# An antibody Fv against a ubiquitin-like domain

How does a binder grip a surface where oily side chains lie beside carboxylates? Nonpolar groups favor burial, but a charge stripped of water needs a polar partner, and an exposed strand edge needs hydrogen bonds. The target here, a ubiquitin-like domain-containing protein from Eubacteriales, presents all three demands. Every structure and outcome below is computed, and none has been tested by experiment.

Target sequence: MILVEVQVPVLNRRYDFELDEESLVADLTELVAELIREKEELTGKTEKHCFYVLEQERILREDETLEQQGVRNGNILYLI

Starting Fv: VH: EVQLQESGTELVKPGASVKISCKASGYTSTFYLDHWVKQRPEQGLEWIGYIRSHSGKTKYNEKFKVKATLTADQSSSTAYMQLNSLTSEDSAVYFCKRRPIVGLGQEYWGQGTTLTVSS VL: DIELTQSPSSLSASLGGKVTITCKASQDVDYQLGWYQHKPGKGPRLLIHYVSLLIPGIPSRFRGSGSGRDYSFSISNLEGGDIATYYCLQFYSGYTFGGGTKLEIK

In silico complex, binder last:
């Protein structure tokens, strides 16, 4: 488990999340997006989301884990 | 509220096997890690391993890789740990612990299962 | 594997006092260290997460600090209910508990 800051530019919001770095990015983005939608009481269709890692200046591949892609405790992830 | 219920106390003979269960109630997510922890008074707490609910993938402490086999039944929200070739060193209290894969510090513990291996 | 050396193995202290427990890792664990309380007949209880983050509902007289390989945990204003064994846990690489510290209050 790592502690990361998730920023959501379209909402201008920041969240702290503990993520399982050994789960697939695809699963983590889905769950993070769902939890944020519930917290912000948003409605509408679920869109696919990506993580952009500020420290690496790149979008993560969905079919690999955070750990496999070198995401570390304290990193900042943009949910786009 | 979420509760983890472990199977009852076990008294077994050396060389046998046992399967301990951990069933959650009040837990609605299908994405979680179920950990197992061994507790002995003189040796303290030892991490055994975990299983991921949605993939069935496991990780083991190398010390327990042969001794323990972790499985899960996601449809019943139940995790299992099988301990093989039991010896007196396996006499302990065994705890299950559940964590969501996304959250902030939430964890749920079972009440513990006491295993006694006696000849 | 990461080893945690927890000190001391046992403590005796007075009501209202303060105790400090240390946990030294064999390598840098990048703040991925927590502190547990364990009482007989109950499951372990997470007190402090990521070195210094107090779990909701835990009194602020429990404190944690540290970085790198060297971590500390303290309990101030000791109460009888604090009689327990305390463990550090690293989760940077695998999961490793410290050896535990038994706290007695006289």
């Amino acid at each position: 488990m790592i502690l990361v800051e998730v920023q959501v530019p379209v909402l201008n919001r920041r969240y702290d999340f503990e993520l399982d770095e050994e789960s697939l990015v695809a699963d983590l983005t889905e769950l993070v997006a769902e939890l944020i939608r519930e917290k912000e009481e948003l409605t509408g269709k679920t869109e696919k989301h990506c993580f952009y890692v500020l420290e690496q200046e790149r979008i993560l591949r969905e079919d690999e884990t955070l750990e496999q892609q070198g995401v570390r405790n304290g990193n900042i992830l943009y949910l786009i | 509220e979420v509760q983890l219920q472990e199977s009852g106390t076990e008294l077994v003979k050396p060389g046998a096997s046992v399967k301990i269960s951990c069933k959650a109630s009040g837990y609605t997510s299908t994405f979680y890690l179920d950990h197992w922890v061994k507790q002995r008074p003189e040796q303290g707490l030892e991490w055994i391993g975990y299983i991921r609910s949605h993939s069935g993938k496991t990780k083991y402490n190398e010390k327990f890789k042969v001794k323990a086999t972790l499985t899960a039944d996601q449809s019943s929200s139940t995790a299992y740990m099988q301990l093989n070739s039991l010896t007196s060193e396996d006499s302990a209290v065994y705890f299950c612990k559940r964590r969501p894969i996304v959250g902030l510090g939430q964890e749920y513990w079972g009440q513990g299962t006491t295993l006694t291996v006696s000849s | 594997d990461i080893e945690l050396t927890q000190s001391p193995s046992s403590l005796s202290a007075s009501l209202g006092g303060k105790v400090t427990i240390t946990c030294k890792a064999s390598q840098d664990v990048d703040y991925q260290l927590g502190w547990y309380q364990h009482k007989p007949g109950k499951g372990p209880r997470l007190l402090i997460h990521y070195v210094s983050l107090l779990i909701p509902g835990i009194p602020s007289r429990f404190r944690g600090s540290g970085s790198g390989r060297d971590y500390s945990f303290s309990i101030s204003n000791l109460e009888g209910g604090d009689i327990a064994t305390y463990y550090c846990l690293q989760f940077y690489s695998g999961y490793t508990f410290g050896g535990g510290t038994k706290l007695e209050i006289k």

Numbering is sequential along each chain rather than by an antibody scheme. Binder residues are marked heavy or light, and unmarked residues belong to the target.

In the starting model, heavy CDR-H3 runs along the backbone at E18 and D20 and rests against the helix bearing L28, L31, V32 and L35. Heavy CDR-H2 faces D20 and E22, while the light chain covers M1, I2, L3 and N73. Each variant is made from, and compared with, the best design so far, called the incumbent.

## The polar rim

The first variant combines heavy L33->S and light D30->W. The leucine grazes M1 and D20, and the aspartate makes a backbone hydrogen bond with N73. In terms of predicted binding, the pair is a step backward. Neither new residue holds a steady contact. Heavy L104 gains packing on D16, but heavy Y50 and heavy K59 release E22, and light Q32 releases M1. These scattered losses suggest a shifted pose, for which either replacement could be responsible.

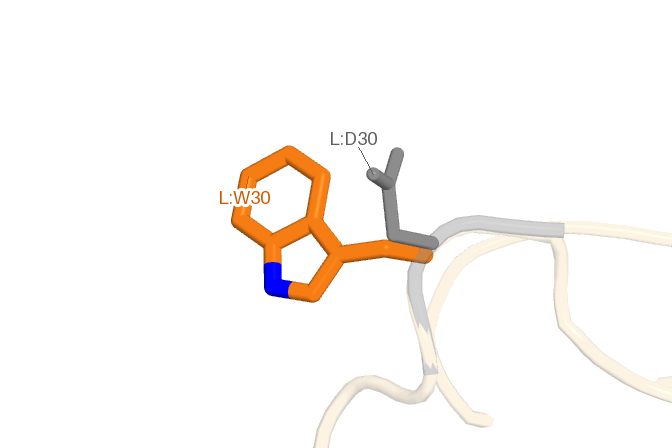
Light D30->W, with the old binder laid onto the new pose, old side chain gray and new orange; target residues, blue in other close-ups, are too distant to appear. Dashes in these pictures mark polar contacts in a single prediction; a bond that most other predictions lack is treated as absent in the text.

Next come heavy T30->K and heavy R99->S. The threonine has no steady contact, while the arginine forms a salt bridge with E18. The variant behaves as an improved binder in the model and becomes the incumbent. Neither new residue engages the target, so contacts do not explain the gain. E18 has other polar partners, which may make the bridge dispensable.

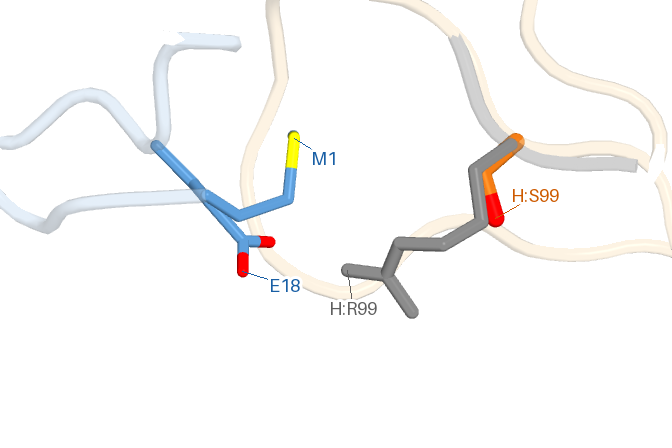
Heavy R99->S, shown with target M1 and E18.

Heavy R52->S is paired with light Q32->R. The heavy arginine bridges D20 and E22, and the light glutamine bonds to the M1 backbone and packs on N73. With these replacements, the binder is predicted to hold the target far more loosely. No reliable pose emerges. Removing a positive charge between two carboxylates is a plausible cause, although this variant cannot separate the two changes.

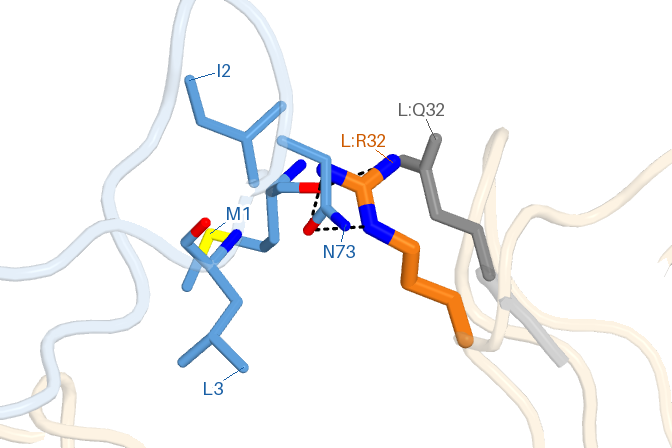
Light Q32->R, shown with target M1, I2, L3 and N73.

Heavy S55->N and heavy S99->Q replace two serines that lack steady contacts. For computed binding, this is an improvement, and both are carried forward. Heavy Q99 now packs on M1, while heavy N55 stays clear. Glutamine may supply useful reach while remaining polar near E18, but the credit belongs to the pair.

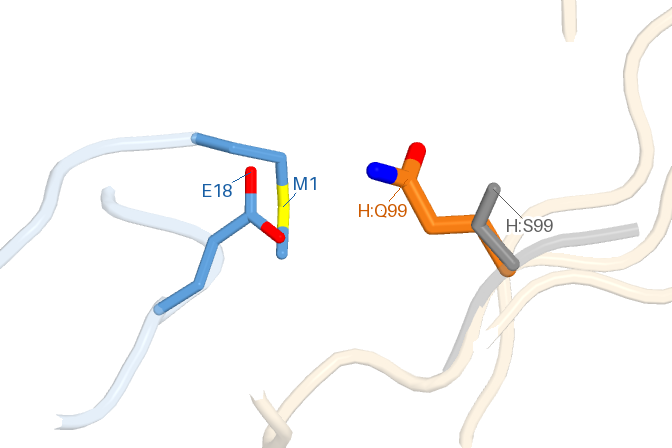
Heavy S99->Q, shown with target M1 and E18.

Light L53->I alters a residue that only brushes L3. The variant is predicted to be equivalent to the incumbent, which stays. Isoleucine brushes L3 just as lightly, so branching probably matters little at such a loose contact.

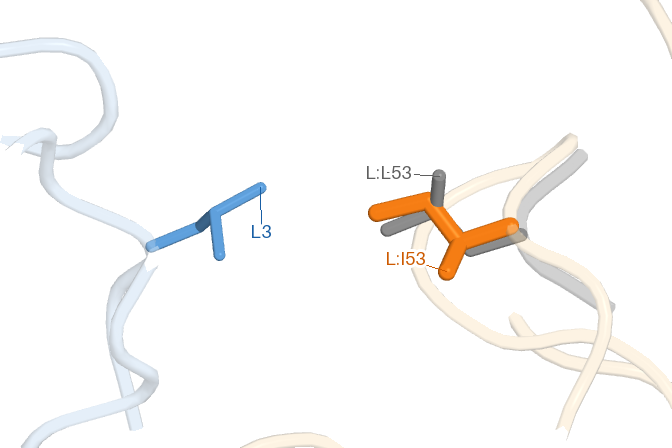
Light L53->I, shown with target L3.

## Heavy CDR-H3 and its surroundings

Heavy L104->P changes a residue in marginal contact with L3, D16 and E18. The modelled binder now holds the target more loosely. Proline skims D16, F17 and E18. Heavy H54 gains a hydrogen bond to D27 and light Y50 engages I2, but packing is lost between heavy F31 and D27, heavy Q99 and M1, and heavy I101 and L28. Proline restricts the backbone and may reshape a loop whose flanking glycines bond to E18.

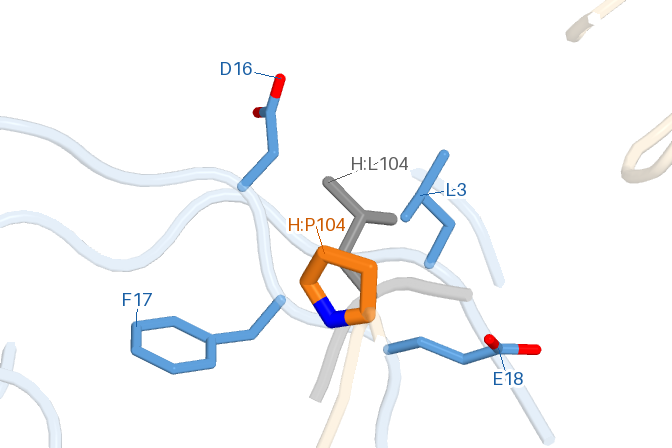
Heavy L104->P, shown with target L3, D16, F17 and E18.

Heavy Y50->V and heavy Q99->I replace, respectively, a hydrogen-bond partner of E22 and the residue packing on M1. In predicted binding, this is a large step backward. Neither new side chain keeps a steady contact, although heavy L33 now packs on D20 and light Y50 bonds to the L3 backbone. Short, branched hydrocarbons probably lack the reach and polarity for these places, but their separate costs are unknown.

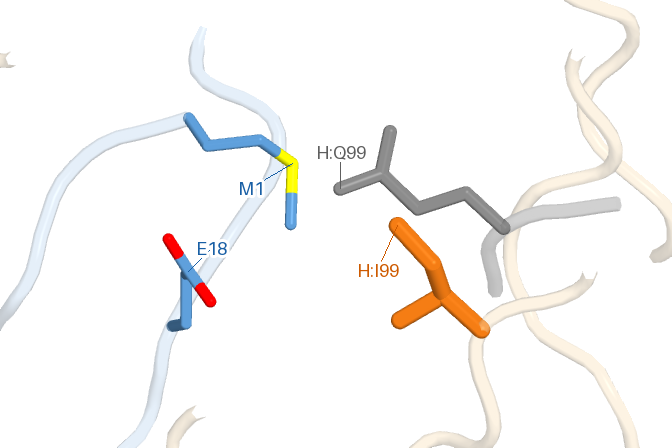
Heavy Q99->I, shown with target M1 and E18.

Heavy V102->I adds one carbon to a side chain nestled among F17, L19, L28, L31, V32 and L35. The variant behaves as a severely compromised binder in the model. Isoleucine touches the same residues, so the contacts alone do not explain the drop. The likely inference is a pocket that valine already fills.

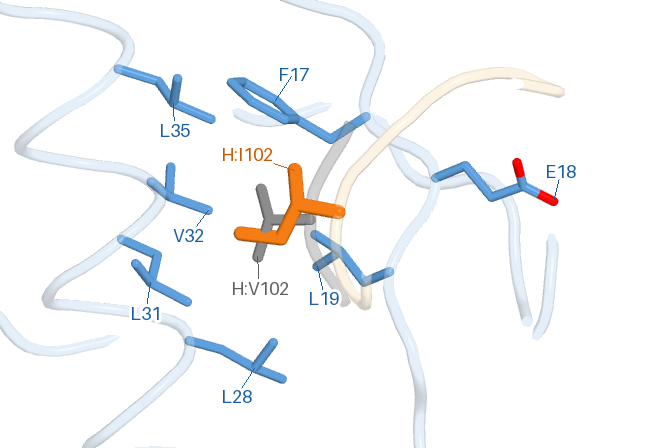
Heavy V102->I, shown with target F17, L19, L28, L31, V32 and L35.

## Light CDR-L1 and the target's N-terminus

Light Y31->N replaces a tyrosine with no steady target contact. Once it is made, the binder is predicted to bind more tightly, and this variant becomes the incumbent. The asparagine makes no steady contact either, but light Y50 gains packing on I2 and a hydrogen bond to its backbone. The benefit appears indirect: removing one ring may let another settle against the target.

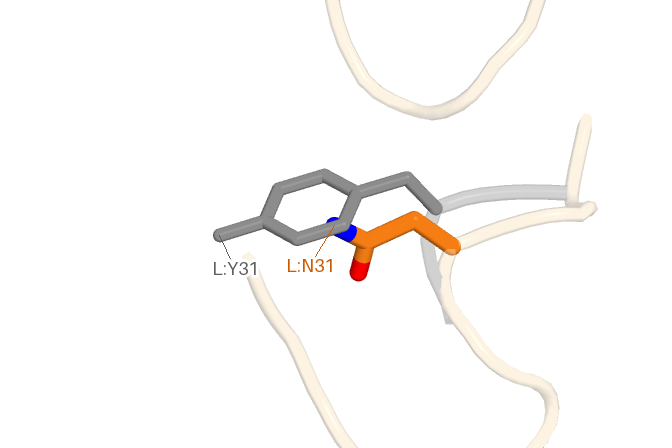
Light Y31->N, with no target residue near enough to be drawn.

Light Q32->R returns, now with light L53->I. The glutamine contacts the M1 backbone and N73, and the leucine grazes L3. Computed binding shows neither a gain nor a loss, so neither replacement is kept. Arginine retains the M1 bond and trades N73 packing for a salt bridge with E21, while isoleucine still grazes L3. Since arginine is tolerated here, heavy R52->S becomes the likelier cause of the earlier lost pose, though the incumbent has since changed.

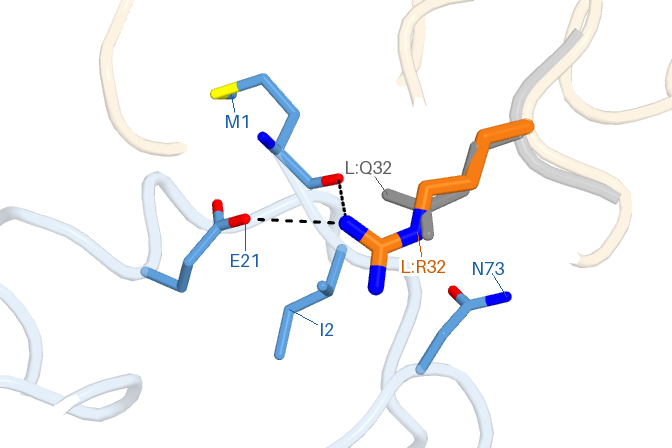
Light Q32->R, shown with target M1, I2, E21 and N73.

## The helix face and the neighboring strands

Heavy V102->L revisits the valine lodged between the strand at F17 and L19 and the helix. The variant is predicted to be a much weaker binder, and no dependable pose is found. Leucine is as nonpolar as one could ask, but it is larger and branches farther from the backbone, which again suggests a limit on size and shape.

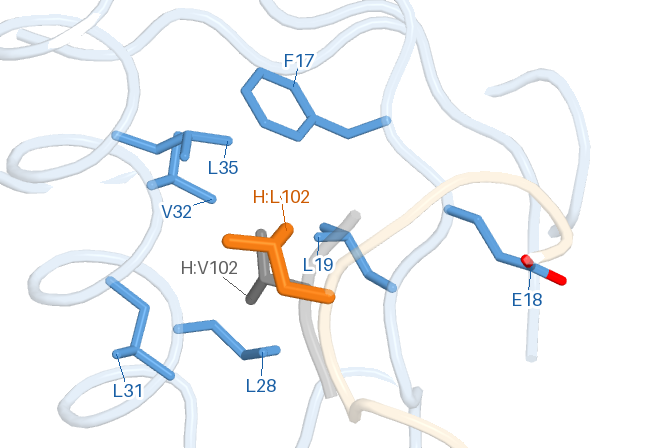
Heavy V102->L, shown with target F17, L19, L28, L31, V32 and L35.

Heavy Y50->W accompanies light Y50->F. The heavy tyrosine by now only grazes E22. The light one packs on I2, L3 and E18 and hydrogen-bonds to E18 and the backbone of M1 and I2. With both replaced, modelled binding loosens. Tryptophan still only grazes E22. Phenylalanine packs more widely, adding M1 and N73, and light L53 packs on L3, but the tyrosine's hydrogen bonds vanish. The missing hydroxyl is the likelier cause, though it is not isolated.

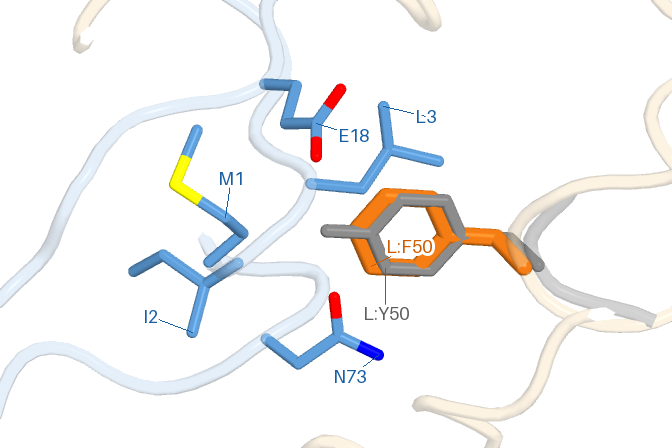
Light Y50->F, shown with target M1, I2, L3, E18 and N73.

Heavy I101->L changes a residue that pairs backbones with D20 and packs on D20, L28 and L31. In terms of predicted binding, it falls behind the incumbent. Leucine keeps the D20 contacts but loses both helix leucines, while heavy F31 leaves D27 and heavy V102 leaves L28. Isoleucine's branch near the backbone seems to help seat the loop against the helix.

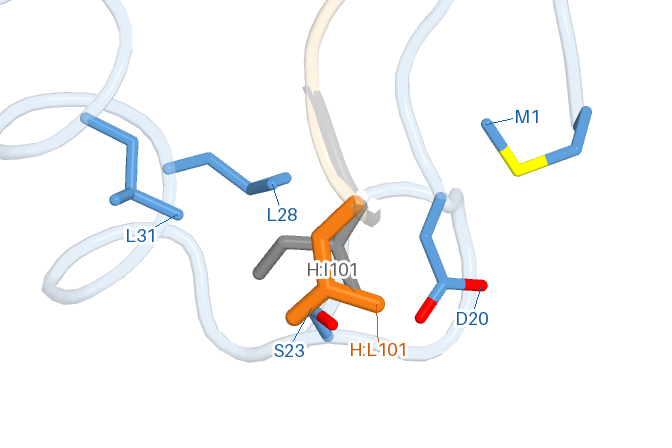
Heavy I101->L, shown with target D20, L28 and L31.

Heavy F31->I and light Y50->W alter the ring resting on D27 and L31 and the tyrosine bonded to M1, I2 and E18. The computed result is a badly compromised binder. Isoleucine reaches only D27. Tryptophan packs on I2, L3 and N73 and bonds to E18, but misses the target backbone. Heavy K59, light D30 and light Q32 also lose their polar links to E22, N73 and M1. Poor fit on either flank could account for this.

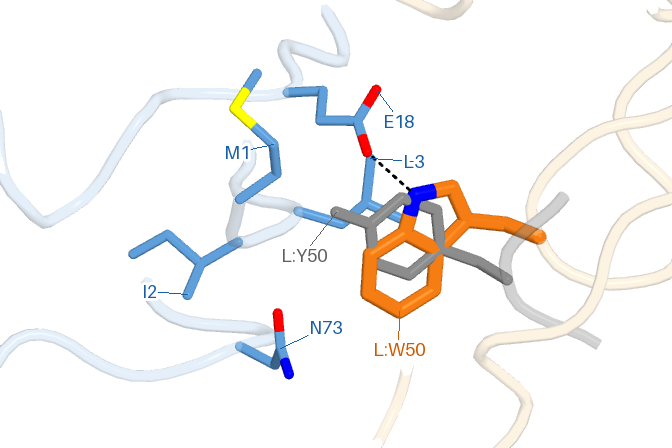
Light Y50->W, shown with target M1, I2, L3, E18 and N73.

Heavy I101->L is now combined with light Y50->S, changing both the isoleucine on D20, L28 and L31 and the tyrosine spanning the N-terminus and E18. The binder is expected to bind far more loosely. The leucine's losses recur, heavy R52 stops packing on E22, and serine bonds only to N73, although heavy Q99 gains a bond to E18. Because the leucine alone costs less, the extra damage points to the serine, whose hydroxyl presumably cannot reach as far without the ring.

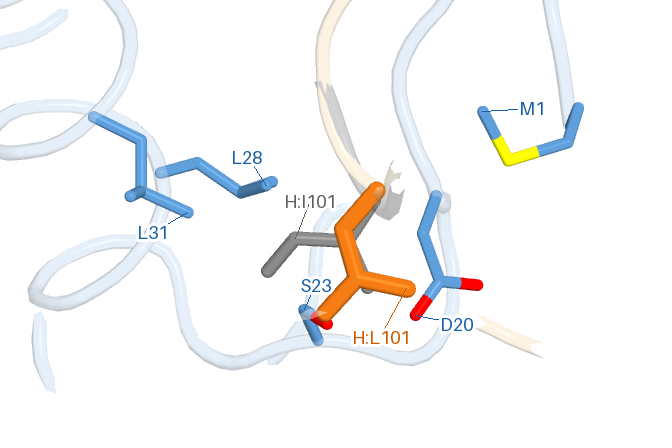
Heavy I101->L, shown with target D20, L28 and L31.

Heavy F31->Y and light D30->E enlarge the residue packing on D27 and L31 and the one making a backbone bond with N73. For predicted binding, the pair is a setback. Those contacts all persist, and glutamate adds a salt bridge with R72, so contacts leave the result unexplained. An exposed salt bridge may earn little against competition from water.

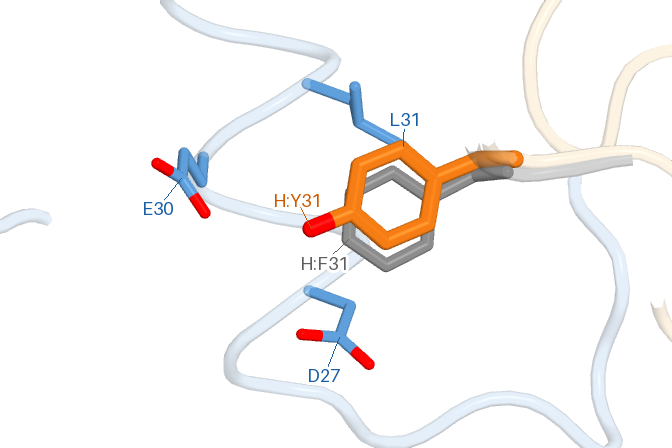
Heavy F31->Y, shown with target D27, E30 and L31.

Heavy V102->T swaps a methyl for a hydroxyl in the nonpolar pocket between strand and helix. The variant behaves as a far poorer binder in the model. Threonine packs only on L19 and L31, and light Y50 picks up N73. Its shape resembles valine's, so the likely penalty is a polar group among side chains that cannot hydrogen-bond to it.

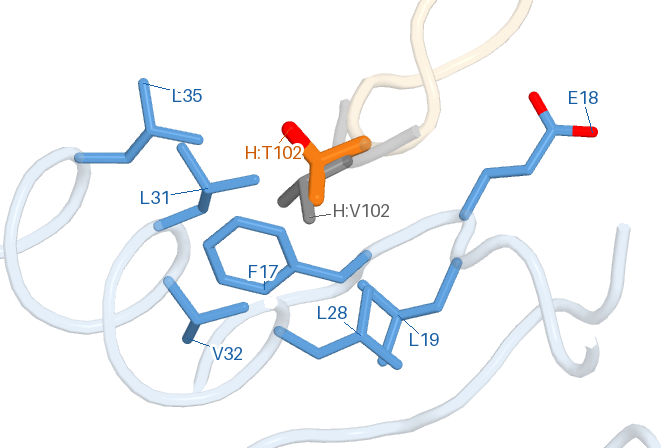
Heavy V102->T, shown with target F17, L19, L28, L31, V32 and L35.

## The interface as a whole

The best design carries heavy T30->K, heavy S55->N, heavy R99->Q (by way of serine) and light Y31->N. Its modelled interface is confident, and it is predicted to bind far better than the start.

Final Fv: VH: EVQLQESGTELVKPGASVKISCKASGYTSKFYLDHWVKQRPEQGLEWIGYIRSHNGKTKYNEKFKVKATLTADQSSSTAYMQLNSLTSEDSAVYFCKRQPIVGLGQEYWGQGTTLTVSS VL: DIELTQSPSSLSASLGGKVTITCKASQDVDNQLGWYQHKPGKGPRLLIHYVSLLIPGIPSRFRGSGSGRDYSFSISNLEGGDIATYYCLQFYSGYTFGGGTKLEIK

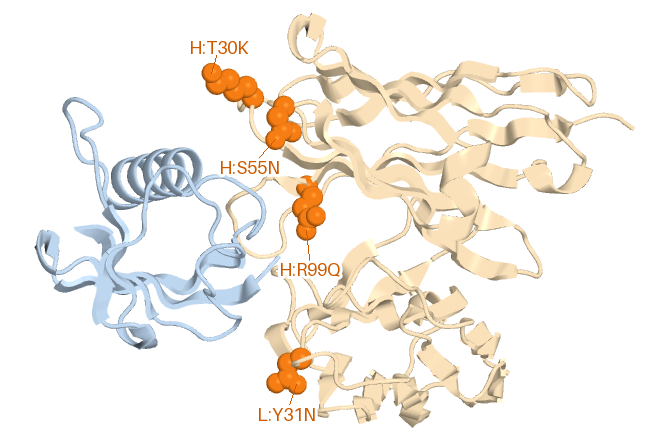
The final complex, with target pale blue, binder pale orange and side chains that differ from the start as orange spheres.

The predictions favor an exact nonpolar fit at the center: valine at heavy 102, isoleucine at heavy 101, and a CDR-H3 backbone bonded to E18 and D20. They disfavor a larger or polar side chain at heavy 102, leucine at heavy 101 and proline at heavy 104.

Around that center, they favor tyrosine at light 50, offering both ring and hydroxyl to the N-terminus and E18. Paired replacements give less certain support to arginine at heavy 52 beside D20 and E22, phenylalanine at heavy 31 on the helix, and glutamine at heavy 99 against M1. At the margin, asparagine is preferred to tyrosine at light 31. Added salt bridges bring no evident predicted gain, so the models favor preserving the central fit and backbone hydrogen bonds while adjusting the residues around them.